A minibinder against a small heat shock protein domain from Sistotremastrum

A glutamate projected from a short helix of the target, an SHSP domain-containing protein from Sistotremastrum, within reach of both a strand and a helix of an 85-residue minibinder. Beside it ran a target strand flanked by loops. Structures and binding effects alike were predicted by computation, and none was an experimental observation.

Target sequence: MSSQPQPTALAHIRSTRQPSHMNRIDLSVNATPTQHVLLAPLGPGFTIESITISAKRGNILAIVAERFDMEADCHYEWQVQFDRDADMGQIHANLDRGMLTVSVRRIPDPTRRP

Starting binder sequence: GKSLEEELDEIDQIYLNIRIDLKTGKRKLFKISVKNPDPEVVREALRVVKTNLRYYRKDPGKYSSQIRIYSRALRILERLWERAQ

Structure prediction before any mutation:
């Protein structure tokens, strides 16, 4: 039986909207030494044009993903707050076979150590 | 709730994926500062969004979702153009 997980402060994910008639889409964020990598298993019906990514103050990424094959009330919204080492000006996004990948570069910050 | 202008005031950068070639489907990710938009970037993004809308509006029954998506992009880019003046 595993111990209760310890929180890491790399990213905090909040779903701020989902359609009531659709399955929940759970995002994950993992980090490599150089990038934060967000994965969203959107599935079919999305195109990269229907995905809007906005960088907000506080290292918050706002993602709106809307299905292109439906008329209304078929979109998801998330806010993802990254650790302060996220370079919000260096974001890349790719959608492949229903998987959205958003990469955010990490800034080395040796001066922030205690 | 919030108006488009209020939403934009909270954003530092906006990332829009826009199809730049109707035949090949090639797309470009436009990165635009909201507080100090580069007028050359906004002008290029506006041109391609308008080209897409002109194409899609020829058959609005078929392209209703694309018209909705690109019309929203147009509204955003027109506000960014105003800020770039």
């Amino acid at each position: 039986m595993s111990s209760q997980p310890q929180p890491t402060a790399l990213a905090h994910i909040r779903s701020t909207r989902q359609p009531s008639h659709m399955n929940r889409i759970d995002l994950s964020v993992n980090a490599t030494p150089t990038q934060h990598v967000l994965l969203a298993p959107l599935g079919p019906g999305f195109t990269i044009e229907s995905i809007t990514i906005s960088a907000k103050r506080g290292n918050i990424l706002a993602i709106v993903a809307e299905r292109f094959d439906m008329e209304a009330d078929c979109h998801y919204e998330w806010q993802v707050q990254f650790d302060r080492d996220a370079d919000m000006g260096q974001i890349h996004a790719n959608l492949d076979r229903g998987m959205l990948t958003v990469s955010v570069r990490r800034i080395p910050d040796p001066t922030r150590r205690p | 709730g919030k108006s488009l202008e209020e939403e934009l005031d909270e954003i530092d950068q906006i990332y829009l994926n826009i199809r730049i070639d109707l035949k090949t489907g090639k797309r470009k990710l436009f990165k635009i500062s909201v507080k100090n938009p580069d007028p050359e970037v906004v002008r290029e993004a506006l041109r391609v969004v308008k080209t897409n809308l002109r194409y899609y509006r020829k058959d609005p029954g078929k392209y209703s979702s694309q018209i909705r998506i690109y019309s929203r992009a147009l509204r955003i880019l027109e506000r960014l153009w105003e800020r770039a003046q």

That glutamate was Glu49. In the starting model, the binder's first strand paired with the target's Ile53 and Ala55, its second strand reached the target's Gly89, and its third helix lay against the target's Glu49, Ser50 and the region around Phe68. Each mutant of the binder was made from, and compared with, the working design, the best obtained up to that point.

Swapping in Lys31Tyr was predicted to leave a weaker binder. The lysine, on the second strand, had donated a hydrogen bond to the backbone of the target's Gly89, whereas tyrosine found no lasting partner. The binder's Tyr70 also lost its hydrogen bond to the target's Glu49. A rigid ring was presumably less able than a flexible amine to reach the loop, and lysine stayed.

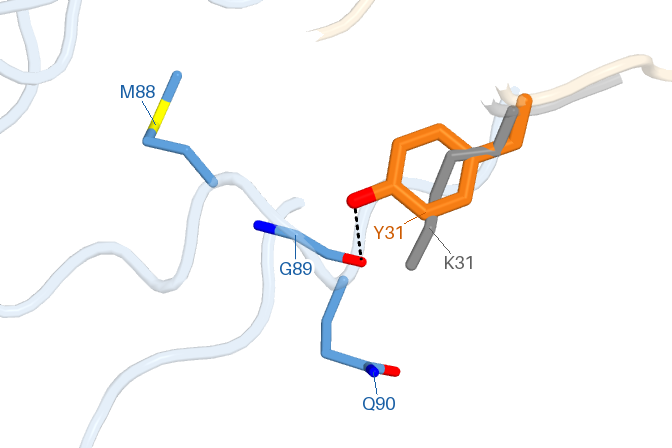
Lys31Tyr beside Met88, Gly89 and Gln90, with the old side chain gray, the new one orange and target residues blue. These views use one predicted model apiece and draw its polar contacts as dashes; the discussion ignores those that don't recur across predictions.

Weaker binding was computed for Arg19Pro, on the first strand. Arginine had only grazed the target's Glu49. Proline rested against it, and the binder's Ile69 gained contact with the target's Phe68. The added packing did not explain the decline, though removing a positive charge near a glutamate may have contributed. The mutant was set aside.

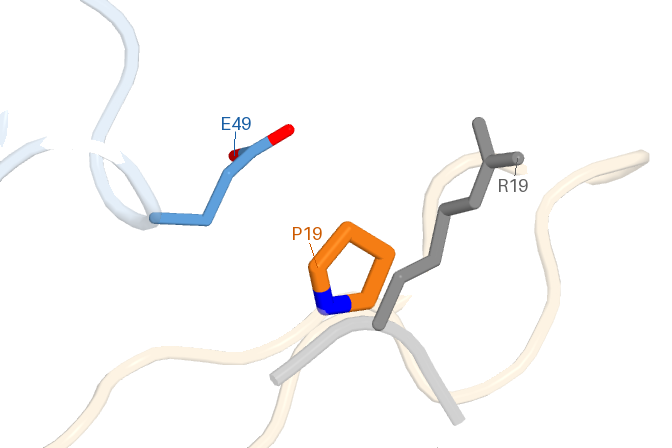
Arg19Pro near the target's Glu49.

Following Tyr15Ser, the binder was expected to hold the target more tightly. Serine preserved the first strand's backbone pairing and packing with the target's Ile53, but gave up the tyrosine's contact with Ile91 and hydrogen bond to the Met88 backbone. Meanwhile the binder's Lys31 switched from the target's Gly89 backbone to that of Ile91, and the binder's Asp9 gained a backbone hydrogen bond with the target's Arg57. These adjustments may have outweighed the lost ring. The mutant became the working design.

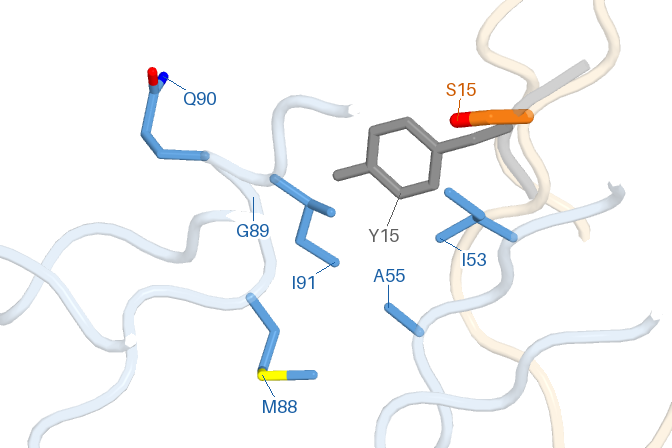
Tyr15Ser with the target's Ile53, Ala55 and Met88 to Ile91.

According to the prediction, the Leu29Glu mutant bound better than the working design, and it was carried forward. Neither residue at this second-strand position made steady contact with the target. The binder's Ile69 exchanged packing on the target's Glu49 for packing on Phe68, so the benefit was probably indirect, and its cause remained unclear.

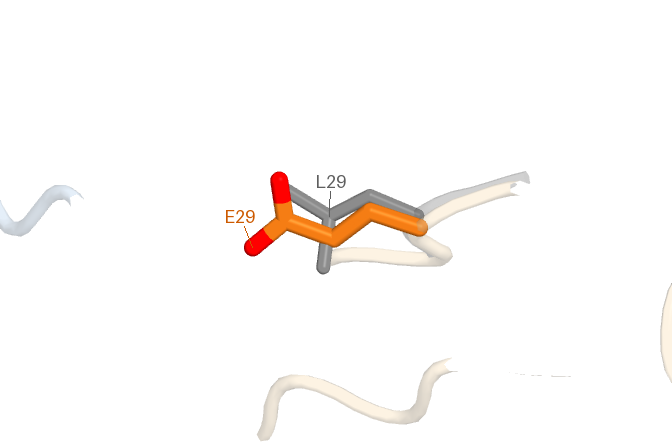
Leu29Glu, with no target residue near enough to be drawn.

Gln13Ile probably made little difference to predicted binding. Both residues paired with the target's Ala55 through the main chain, an interaction that did not require the glutamine side chain. The working design kept glutamine.

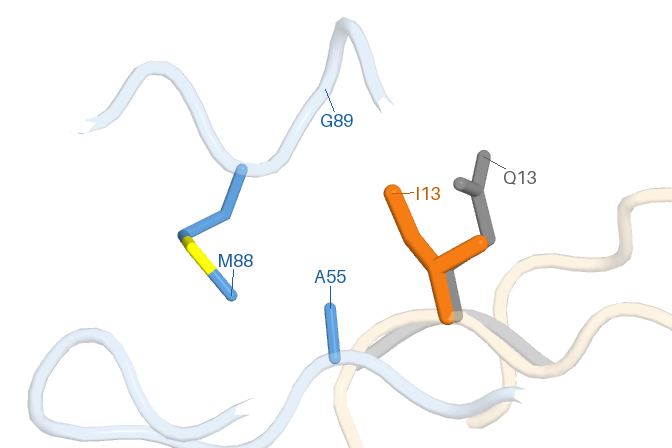
Gln13Ile beside the target's Ala55, Met88 and Gly89.

With Ser65Gln in place, modelled binding was weaker. On the third helix, serine had nestled against the target's Phe68 and hydrogen-bonded to its backbone. Glutamine still touched Phe68 and added Met70, but bonded to the backbones of Asp69 and Met70 instead. The binder's Arg68 lost a hydrogen bond to the target's Arg67 backbone, and its Arg72 lost contact with the target's Val64. The longer side chain apparently disturbed the seating of the helix, so serine remained.

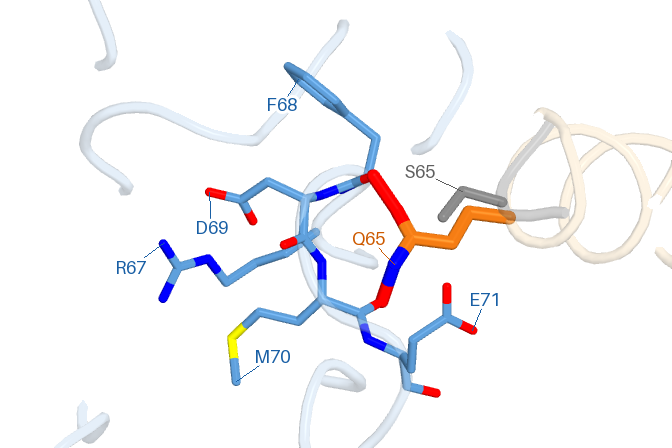
Ser65Gln against the target's loop from Arg67 to Glu71.

Introducing Gln13Val was predicted to give a weaker binder, and it was not kept. The backbone pairing with the target's Ala55 survived, leaving no explanation in the contacts. Branching near the backbone was unlikely to be the sole cause, since isoleucine shared that feature and had been tolerated.

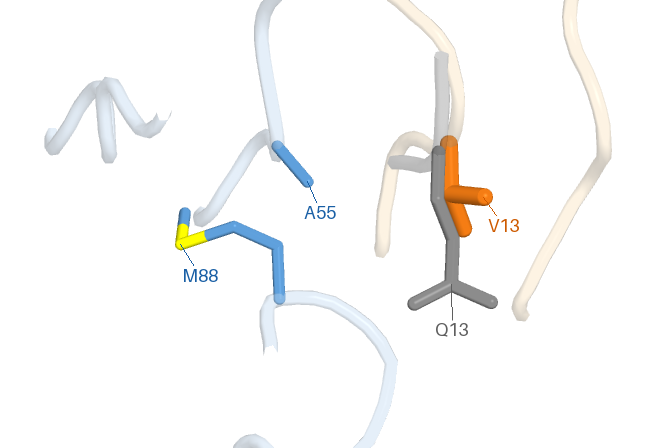
Gln13Val beside the target's Ala55 and Met88.

For Gln13Ile, Ser15Tyr and Arg19Pro together, the computation gave tighter binding. Ile13 maintained the pairing with the target's Ala55, and Pro19 lay against Glu49. The restored Tyr15 packed on the target's Ile53 and Ile91 and hydrogen-bonded to the backbones of Met88 and Gly89. The binder's Lys31 returned from the target's Ile91 to Gly89, now packing there too. Its Ile69 regained the target's Glu49, while its Ile14 and Arg27 lost packing on Thr52 and Glu49, respectively.

All three mutations were carried forward, and none could be given the credit alone. Earlier, Ile13 had been neutral, Pro19 unfavorable and Tyr15 inferior to serine, which suggested that their value depended on the surrounding sequence.

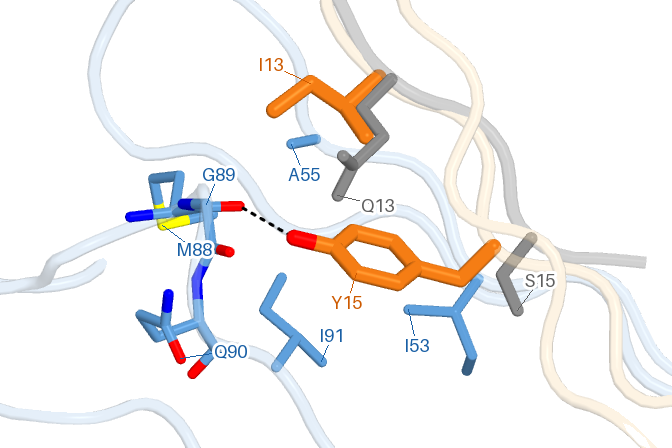
Ser15Tyr and Gln13Ile with the target's Ile53, Ala55 and Met88 to Ile91.

After Asp9Asn, the binder was expected to bind about as tightly as before. This first-helix position lost its backbone hydrogen bond with the target's Arg57, so neither that bond nor the negative charge seemed important. Aspartate was retained.

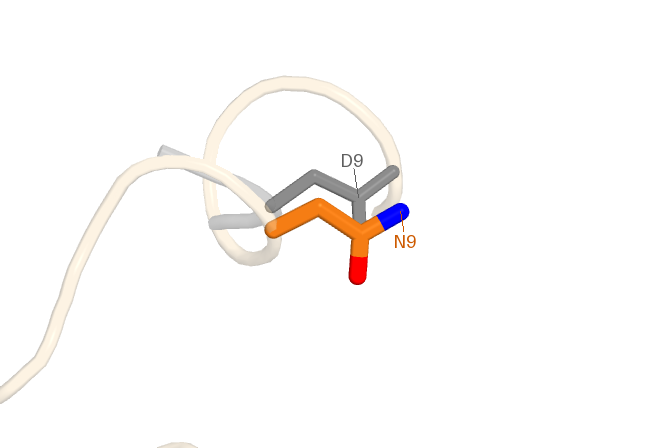
Asp9Asn, with no target residue close enough to appear.

The prediction placed the Asn17Pro mutant below the working design. Both residues packed on the target's Ile48, so no lost contact accounted for the result. Proline lacks an amide hydrogen and restricts the backbone, which may have strained this part of the first strand. Asparagine stayed.

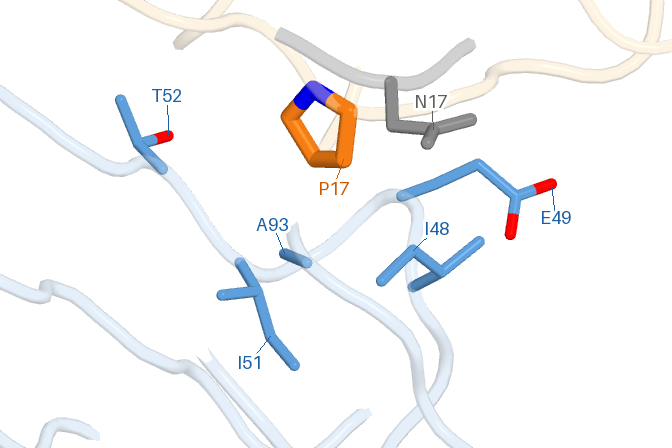
Asn17Pro among the target's Ile48, Glu49, Ile51, Thr52 and Ala93.

Lys31Thr was predicted to impair binding severely, and was rejected. Lysine had both packed on the target's Gly89 and bonded to its backbone, but threonine scarcely reached it. The binder's Tyr15 gained contact with the target's Ser54 yet lost its own bond to Gly89. The binder's Glu10 also lost packing on the target's Lys56, and its Ser65 lost the bond to Phe68. Shortening this side chain seemed to loosen the interface well beyond the loop.

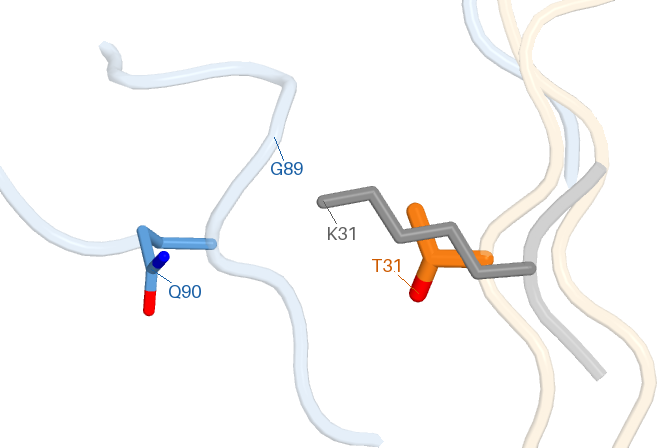
Lys31Thr opposite the target's Gly89 and Gln90.

With Tyr15Arg present, computed binding was far weaker. Arginine kept the pairing with the target's Ile53 and the packing on Ile53 and Ile91, but bonded to the Ile91 backbone in place of Met88 and Gly89. The binder's Lys31 and Ile69 lost packing on the target's Gly89 and Glu49, respectively, although its Ile14 regained Thr52. Since uncharged serine had been accepted earlier, the likelier fault was a bulky positive group beside hydrophobic residues and the binder's own lysine. Tyrosine remained.

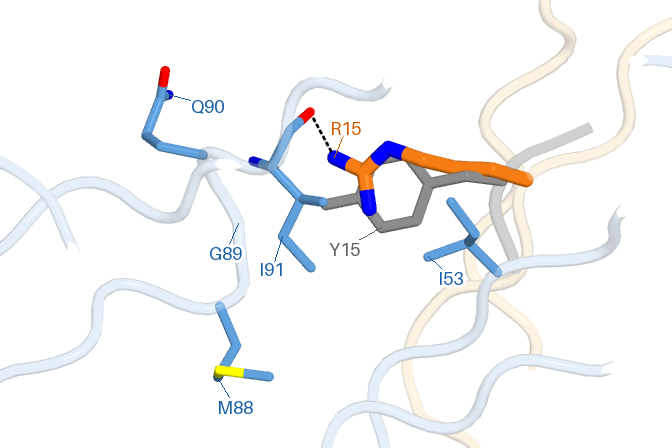
Tyr15Arg with the target's Ile53 and Met88 to Ile91.

Substituting Lys31Arg was predicted to leave an about equally good binder. Arginine lost the packing on the target's Gly89 but preserved the hydrogen bond to its backbone. Set beside tyrosine and threonine, this suggested that a long, positively charged donor was what the position needed. The working design kept lysine.

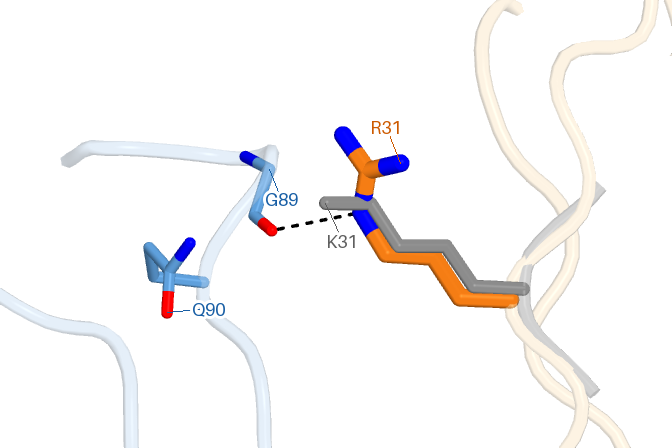
Lys31Arg opposite the target's Gly89 and Gln90.

Tighter binding was computed for Ala73Leu, on the third helix. Alanine had made no steady contact with the target, and leucine just brushed Glu49. The binder's Ile14 recovered its packing on the target's Thr52, while its Glu10 lost packing on Lys56. So light a new contact hardly explained the gain, and leucine may instead have helped settle the helix within the binder. The mutant became the working design.

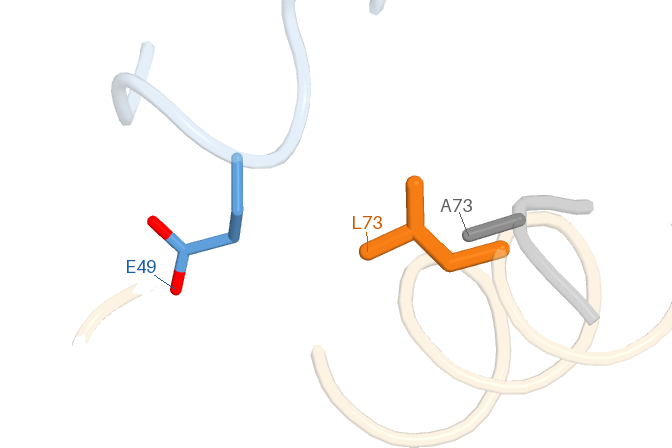
Ala73Leu near the target's Glu49.

Following Tyr56Trp, on the second helix, the binder was expected to bind about as well as the working design. Tyrosine had been only marginally in touch with the target's Glu49, and tryptophan made no steady contact. The binder's Lys35 came near the like-charged Arg57 of the target without evident cost. The position appeared peripheral, and tyrosine stayed.

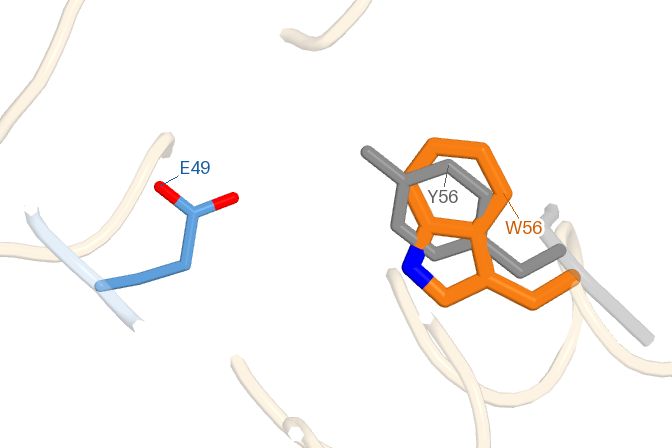
Tyr56Trp near the target's Glu49.

By prediction, the Ile13Tyr mutant bound much as the working design did. Tyrosine kept the backbone pairing with the target's Ala55 and added packing on Ala55 and Gly89. The binder's Glu10 gained a main-chain hydrogen bond with the target's Arg57, but its Ile14 lost Thr52. Gains and losses may have cancelled, and isoleucine was retained.

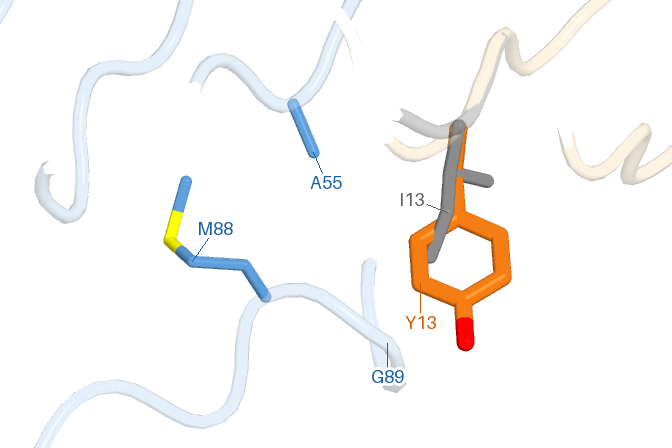
Ile13Tyr beside the target's Ala55, Met88 and Gly89.

The best design overall was therefore the Ala73Leu mutant, which also carried Gln13Ile, Arg19Pro and Leu29Glu. It was predicted to bind far better than the starting design, with a confidently modelled interface.

Final binder sequence: GKSLEEELDEIDIIYLNIPIDLKTGKRKEFKISVKNPDPEVVREALRVVKTNLRYYRKDPGKYSSQIRIYSRLLRILERLWERAQ

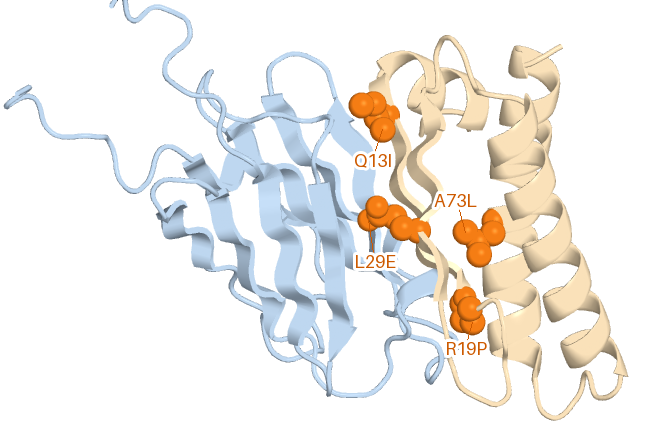
The whole final complex, with the target pale blue, the binder pale orange and side chains differing from the start as orange spheres.

The predictions favored a binder whose Asp12, Ile13 and Tyr15 paired through the backbone with the target's Ala55 and Ile53. The target's Met88 to Ile91 loop was best served by a long, positive hydrogen-bond donor at binder position 31, either lysine or arginine. Position 15 suited an uncharged residue: tyrosine in the final setting, serine in an earlier one. Position 13 accepted glutamine, isoleucine or tyrosine.

On the third helix, the models preferred small, polar Ser65 against the target's Phe68, and leucine over alanine at 73. The binder's Ile69 packed on the target's Glu49, Ser50 and Phe68, its Tyr70 hydrogen-bonded to Glu49, and salt bridges joined its Arg68 and Arg72 to the target's Glu66 and its Glu10 to Lys56, although these binder residues were never varied. Glu29 helped without steady target contact, and Pro19 was favored only in combination.

The predictions weighed most heavily against threonine at binder position 31 and arginine at 15, and also against tyrosine at 31, valine at 13, proline at 17 and glutamine at 65.